# Nanobody replacements against a ricin B lectin domain-containing protein

Target, a ricin B lectin domain-containing protein: MSPRHAVIGLTLTTTLLTGTGLATATAAPRDTRPADTGTAAATSLQRAHQGALTLGARVQAGVVRIASLYGRTPGQCLDADANAGGNGTKVQVWACNGSGQQAWISWDNGALESVRFRGMCLDADTNGGGRNGTRVQLWQCNGTAQQRWFGFRNDLALYNDLFYNGGNTVLDRDTNVPGNGAQAQLWAKNFQSQQWWRVDAA

Starting nanobody binder, numbered sequentially: QVQLVESGGGLVQPGGSLRLSCAASRSLSSIFYMGWYRQAPGKERESVASHISSGSTEYADSVKGRFTISRDNAKNTVYLQMNSLKPEDTAVYYCTTQAYMSWVESWGQGTQVTVSS

Predicted starting complex, target first:
Amino acid sequence: MSPRHAVIGLTLTTTLLTGTGLATATAAPRDTRPADTGTAAATSLQRAHQGALTLGARVQAGVVRIASLYGRTPGQCLDADANAGGNGTKVQVWACNGSGQQAWISWDNGALESVRFRGMCLDADTNGGGRNGTRVQLWQCNGTAQQRWFGFRNDLALYNDLFYNGGNTVLDRDTNVPGNGAQAQLWAKNFQSQQWWRVDAA
Amino acid sequence: QVQLVESGGGLVQPGGSLRLSCAASRSLSSIFYMGWYRQAPGKERESVASHISSGSTEYADSVKGRFTISRDNAKNTVYLQMNSLKPEDTAVYYCTTQAYMSWVESWGQGTQVTVSS
Repeated sequence: MSPRHAVIGLTLTTTLLTGTGLATATAAPRDTRPADTGTAAATSLQRAHQGALTLGARVQAGVVRIASLYGRTPGQCLDADANAGGNGTKVQVWACNGSGQQAWISWDNGALESVRFRGMCLDADTNGGGRNGTRVQLWQCNGTAQQRWFGFRNDLALYNDLFYNGGNTVLDRDTNVPGNGAQAQLWAKNFQSQQWWRVDAA
Repeated sequence: QVQLVESGGGLVQPGGSLRLSCAASRSLSSIFYMGWYRQAPGKERESVASHISSGSTEYADSVKGRFTISRDNAKNTVYLQMNSLKPEDTAVYYCTTQAYMSWVESWGQGTQVTVSS
């Protein structure tokens, strides 16, 4: 995979929408039966499961779509690859289409659970260590820091809790693929539109 | 909404210590960002210390080594331990938090710290 290069320096001034609307979300079952059968993950999933059950009874705006604001290709959304669904499933951008692949249950602990693949969460691959090109994938929801995501009011970036790096590492879409199928990844913050996202209520 | 109540401010001599507390009305497990700001008379509000839920901590250069931010999740309380206080630390200190997937910070009313001999 080629090193990522800065893409066209088009200036896009878009304020992140705040005030996610109230939405009901069903408590997602915590699938603790991953293909890899991790024992240490069971304790983390039990805590996430208890938190999720509590949140399911009190769920706020529970479902979002995450739009890419990448310059010349407006209308792309964060998308779970439907051809997979297990641990390591590619997360990409794809033309926004309203599908469950592009819908995420937002939990108040920062987890983003795939609507298409319940029990699977947006995950930064720890093998990448937060370095440029660290893959963003689906992985069984486990309540860990690599599965917690957040943003700030006047910032179009999305951050991973484990790899925050003082705000210097952000969610990024691979510009080597200009359209559908571009890999979601972590990358050093470079203030370019491939790192700008809008979180919308679904 | 998260309500924040600061306490622990007061008058202290130079070289002294204070611990500020910030009690939150909701579980800290839903809060990714916790910060302390201060505002001295006639000056703009400035960041003093901040903590991201994964343990990343940042301090203003003027307080590094003297101030420590911490939290107690069981008590839903954020702390600022302030040691080796100087007259220039005199200010109203504000606690702030931000929850996951919320784009609006919550702020306390502030607590006065005065460092004077």

Every structure and outcome here is a computed prediction, with no assay behind it.

## Around target D161 and F150

True or false: S53->A/Y100->F weakens predicted binding. Binder S53 (CDR2) hydrogen-bonds to target D161. Binder Y100 (CDR3) packs against target N109, G110, R148 and F150 and hydrogen-bonds to R148 and D161.

Result: True, so the start remains the working design. The pose shifts and F100 keeps the packing, but removing both hydroxyls removes their hydrogen bonds, the likely cost.

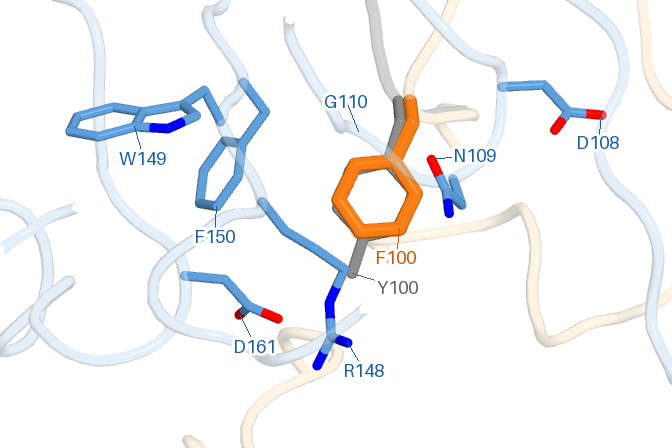
Y100->F near target R148 and D161, with the old binder overlaid on the new pose (old side chain gray, new orange, target residues blue). Each close-up shows one of several predicted models, with close polar atoms joined by dashes; the text goes by what most predictions agree on, which may be fewer bonds.

Quick check on S54->N/Y100->L: predicted gain, loss or wash? Binder S54 (CDR2) hydrogen-bonds to target D161 through both backbone and side chain, while Y100 lies against target F150.

Result: A large loss, with no reliable pose. Asparagine may crowd D161, and leucine lacks a flat ring for packing.

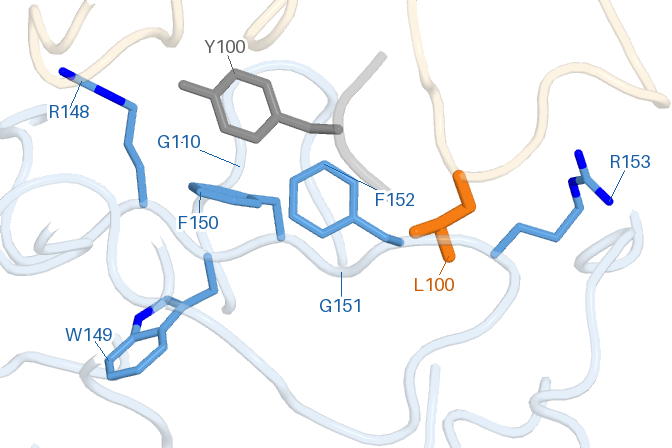
Y100->L on the earlier pose, near target R148 and F150.

Is F32->N/Y100->E a good or bad idea for predicted binding? Binder F32 (CDR1) rests on target F150 and F152, and Y100 also touches F150.

Result: Bad; it drops sharply, and no dependable complex emerges. Two polar side chains probably make poor partners for this aromatic patch.

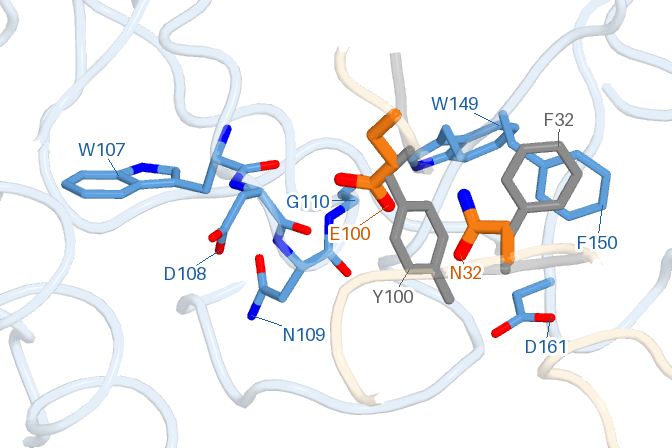
F32->N/Y100->E on the earlier pose, near target F150 and D161.

## Along CDR3

How does Y100->R/W103->L stack up against the working design? Binder Y100 contacts target R148, and binder W103 covers target G151, F152, L158 and V199.

Result: Far behind in predicted binding, with its placement uncertain. Arginine may repel R148, and leucine offers much less surface than tryptophan.

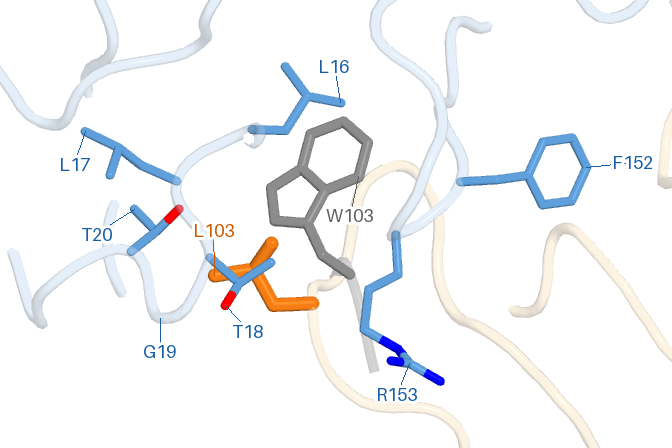
W103->L on the earlier pose, near target F152 and R153.

How is predicted binding affected by S56->Y/Y100->R? Binder S56 (CDR2) has no steady target contact, whereas Y100 spans target N109 to F150.

Result: Very negatively, leaving no trustworthy pose. Losing the ring at 100 is the likelier cause, though added bulk at 56 could contribute.

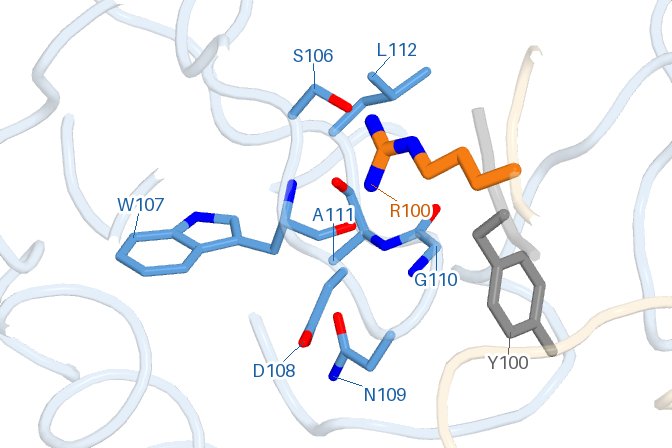
Y100->R on the earlier pose, near target N109 and G110.

True or false: Y100->K/S102->D weakens predicted binding. Binder Y100 hydrogen-bonds to target R148 and D161, while S102 makes no lasting contact.

Result: True, greatly, and the pose is unresolved. Lysine could in principle pair with D161, but probably cannot reproduce the ring's packing.

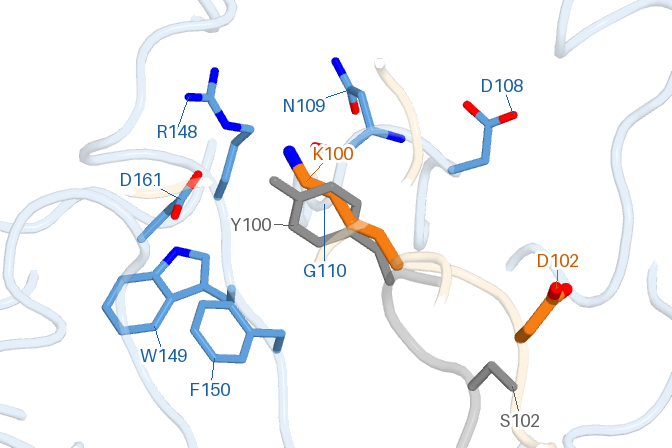
Y100->K/S102->D on the earlier pose, near target R148 and D161.

Q98->E/W103->P: predicted gain, loss or wash? Binder Q98 hydrogen-bonds to the backbone of target G151, against which W103 packs.

Result: A heavy loss, without a credible pose. Glutamate lacks glutamine's hydrogen-bond donor, and proline removes the indole and may bend the loop.

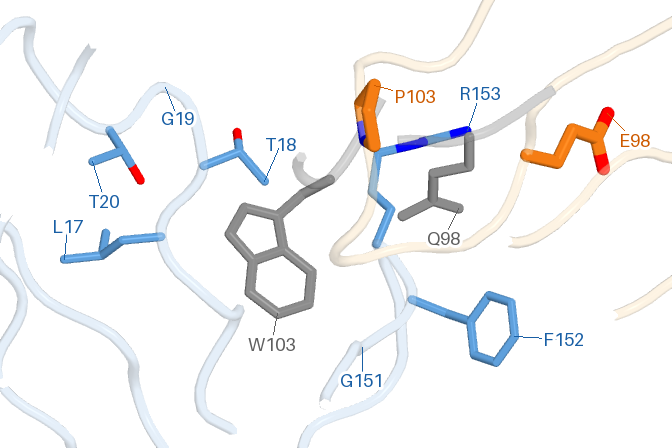
Q98->E/W103->P on the earlier pose, near target G151 and F152.

Is Y100->F/M101->F a good or bad idea? Binder Y100 packs and hydrogen-bonds around target R148, while M101 packs only on target V199.

Result: Good; predicted affinity rises, and this mutant becomes the working design. In a shifted pose, F100 loses the hydrogen bonds but adds target D108 and W149. F101 settles against target S106, W107, G110, A111, L112 and W149. This broader packing plausibly outweighs the lost bonds, though neither replacement is tested alone.

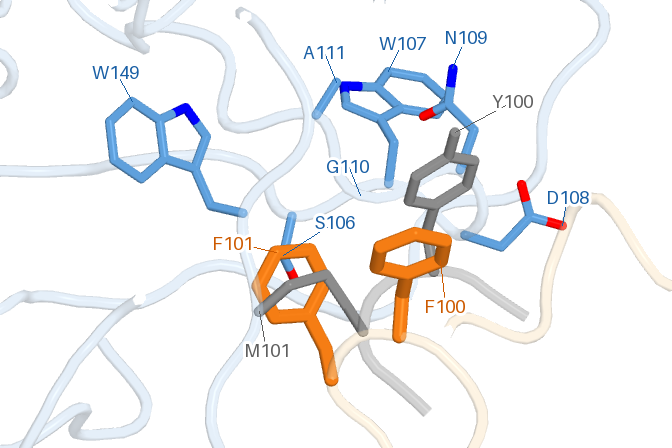
Y100->F/M101->F near target W107, G110 and W149.

How does S53->A/W103->F compare with the working design? Binder S53 hydrogen-bonds to target D161, and W103 now packs on target G151, F152 and V199.

Result: Behind it in predicted binding. The pose moves: A53 only grazes D161, F103 touches target L22 and G151, and binder F101 loses target W107. The smaller ring may support CDR3 less well.

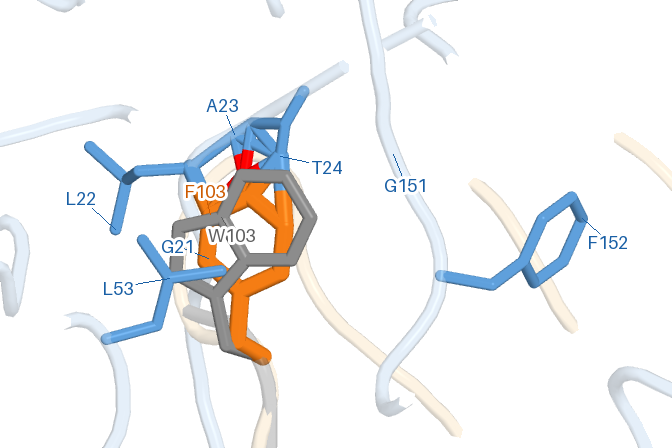
W103->F near target L22 and G151, with the old binder overlaid on the new pose.

## CDR1 and neighboring loops

How is predicted binding affected by S29->L/S53->A? Binder S29 (CDR1) hydrogen-bonds to target R58, and S53 to target D161.

Result: Positively, and both replacements join the working design. The pose shifts, with L29 just brushing target D108 and N109, and A53 brushing D161. Both hydrogen bonds vanish, so these contacts do not explain the gain.

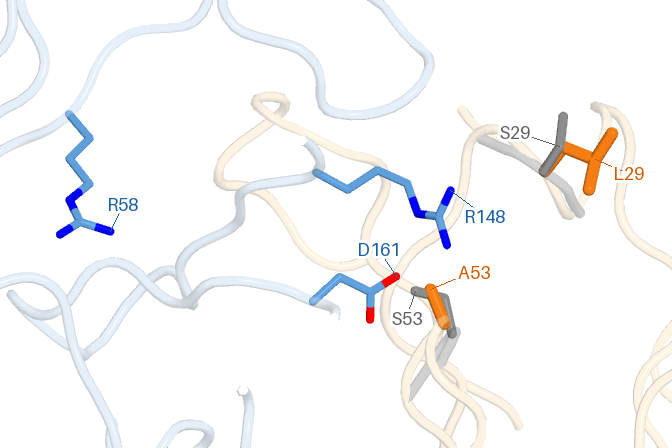
S29->L/S53->A with target R58, R148 and D161.

True or false: F32->V/E58->W weakens predicted binding. Binder F32 packs on target F150 and F152, while binder E58 (CDR2) skims target G166.

Result: True, by a wide margin, with no reliable pose. Valine is hydrophobic but probably too short to span both rings, and tryptophan may add unwanted bulk.

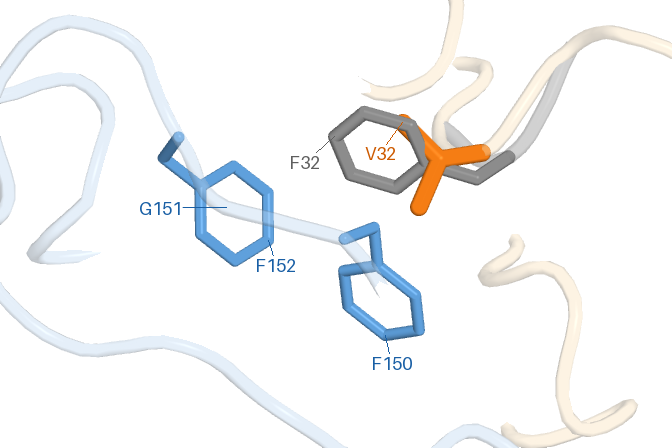
F32->V on the earlier pose, near target F150 and F152.

F101->Y/S102->N: predicted gain, loss or wash? Binder F101 nestles among target W107, L112 and W149, and S102 lightly touches target Q60.

Result: A large loss. Y101 moves to target A61 and D108, and N102 finds no steady partner. In the shifted pose, binder W103 trades target R58 for F150 and L158, F100 loses target W149, and Q98 loses its bond to target G151. The added hydroxyl may not fit where F101 sat.

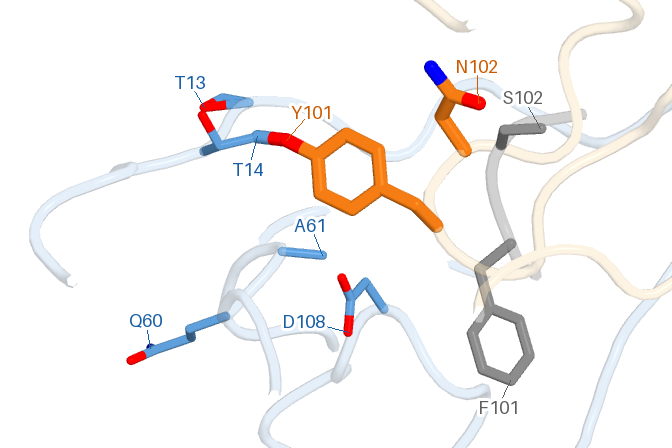
F101->Y/S102->N near target Q60, A61 and D108, with the old binder overlaid on the new pose.

## The target's aromatic face and its borders

Is I52->Y/S54->D a good or bad idea? Binder I52 (CDR2) packs against target F150 and Y164, and S54 hydrogen-bonds to target D161.

Result: Bad; predicted binding falls steeply, and the placement is doubtful. Aspartate likely repels D161, and tyrosine may overfill isoleucine's space.

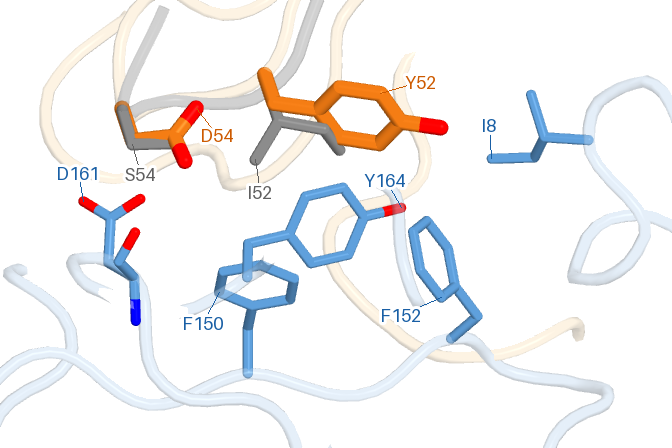
I52->Y/S54->D on the earlier pose, near target F150, D161 and Y164.

How does S54->P/F100->I stack up against the working design? Binder S54 holds target D161, while F100 packs along target D108 to G110 and R148 to F150.

Result: Far behind in predicted binding, without a convincing pose. Proline has neither a hydroxyl nor a backbone NH to offer D161, and branched isoleucine probably mimics a ring poorly.

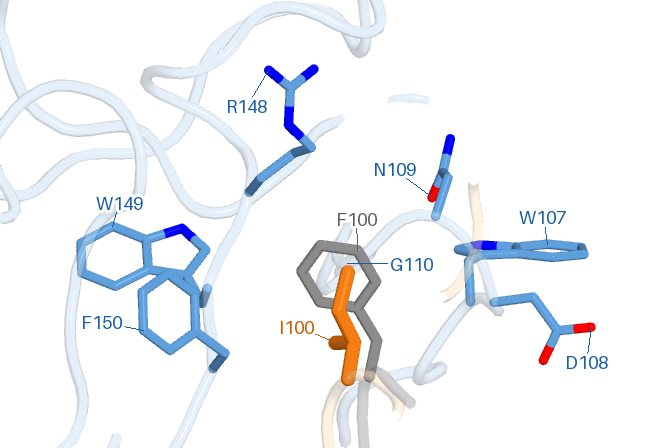
F100->I on the earlier pose, near target R148, W149 and F150.

How is predicted binding affected by F100->R/W103->L? Binder F100 lies against target R148. W103 now packs on target R58, V59, Q60, G151 and V199 and hydrogen-bonds to V59's backbone.

Result: Very negatively, as when this pair appeared before, and no clear pose forms. Losing both rings probably strips away too much CDR3 packing.

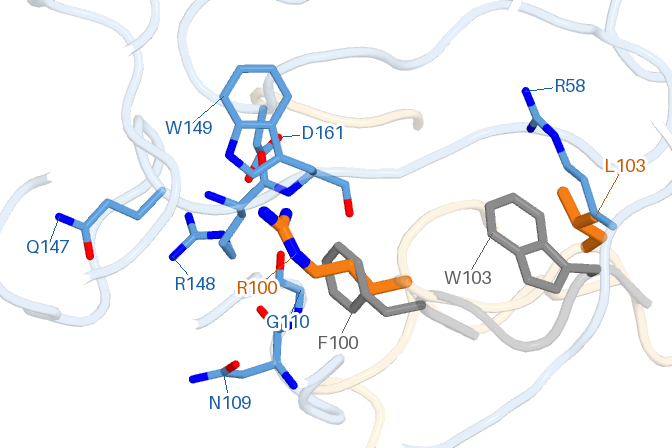
F100->R/W103->L on the earlier pose, near target R58 and R148.

True or false: I52->L/F100->W weakens predicted binding. Binder I52 touches target F150 and Y164, and F100 also meets F150.

Result: True, severely, with the pose left uncertain. Both replacements preserve chemical class, so shape may matter: leucine branches differently, and tryptophan may be too large.

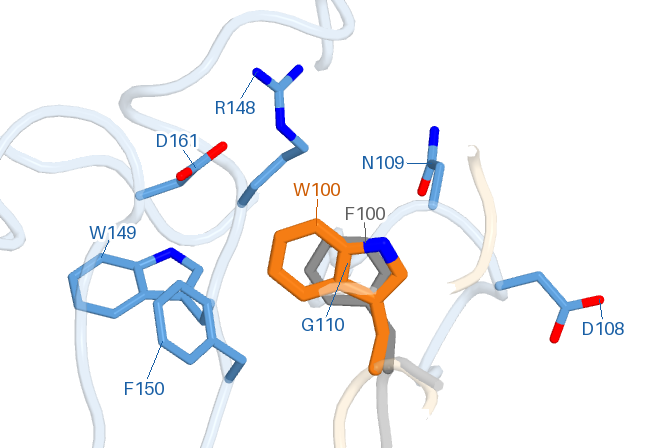
F100->W on the earlier pose, near target G110, W149 and F150.

Y33->F/S102->R: predicted gain, loss or wash? Binder Y33 (CDR1) packs on target F152, and S102 grazes target Q60.

Result: A major loss, with no dependable pose. The earlier contacts offer little explanation, though arginine may be too bulky at 102.

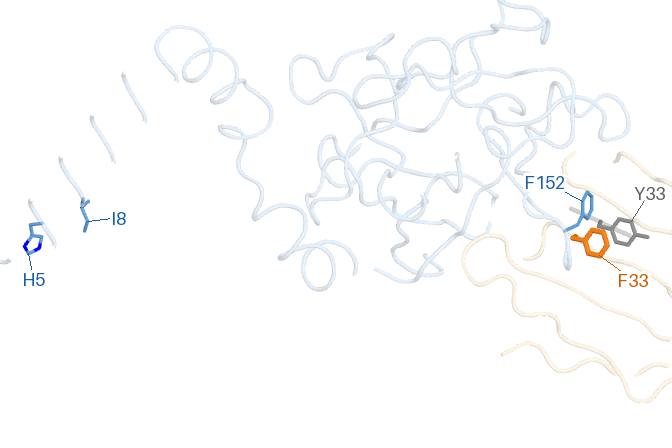
Y33->F with target H5, I8 and F152.

Is R26->H/I52->A a good or bad idea? Binder R26 (CDR1) makes slight contact with target D108, while I52 packs on target F150 and Y164.

Result: Bad; predicted binding drops sharply, and the pose cannot be trusted. Alanine probably leaves a gap against those rings, and histidine may weaken any attraction to D108.

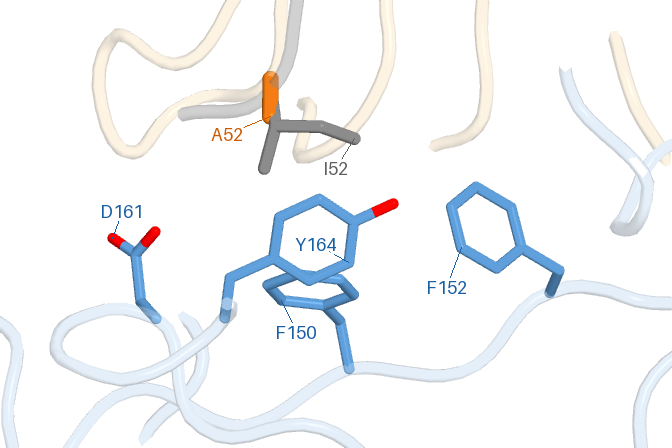
R26->H/I52->A is represented by I52->A on the earlier pose, near target F150 and Y164.

## What the target wants

The best design carries S29->L/S53->A/Y100->F/M101->F and is predicted to bind far better than the start, with a confidently modelled interface.

Final binder: QVQLVESGGGLVQPGGSLRLSCAASRSLLSIFYMGWYRQAPGKERESVASHIASGSTEYADSVKGRFTISRDNAKNTVYLQMNSLKPEDTAVYYCTTQAFFSWVESWGQGTQVTVSS

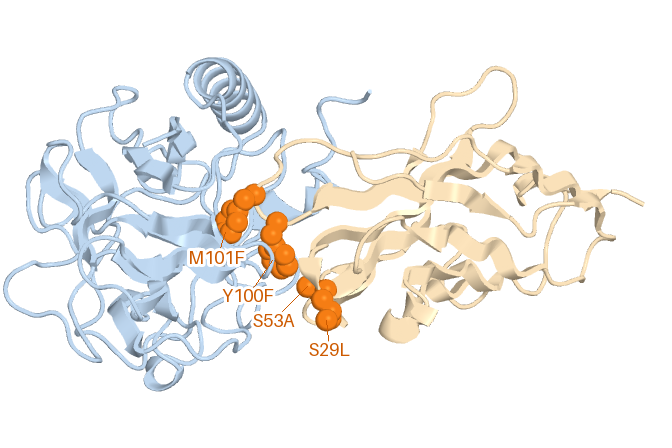
The final complex, with the target pale blue, the binder pale orange and side chains that differ from the start as orange spheres.

The predictions favor an aromatic CDR3: binder F100 against target G110 and R148 to F150, F101 against target W107, L112 and W149, and W103 against target R58 to Q60, G151 and V199. They also favor keeping binder F32, Y33 and I52 on the face formed by target F150, F152 and Y164. Binder S54 and Q98 supply hydrogen bonds to target D161 and G151, while those from serines 29 and 53 appear dispensable.

The predictions argue against charged, aliphatic or larger residues at binder position 100, tyrosine at 101, smaller residues at 32 or 103, and replacing I52 or S54. Because every mutant pairs two replacements, these preferences for individual positions remain inferences.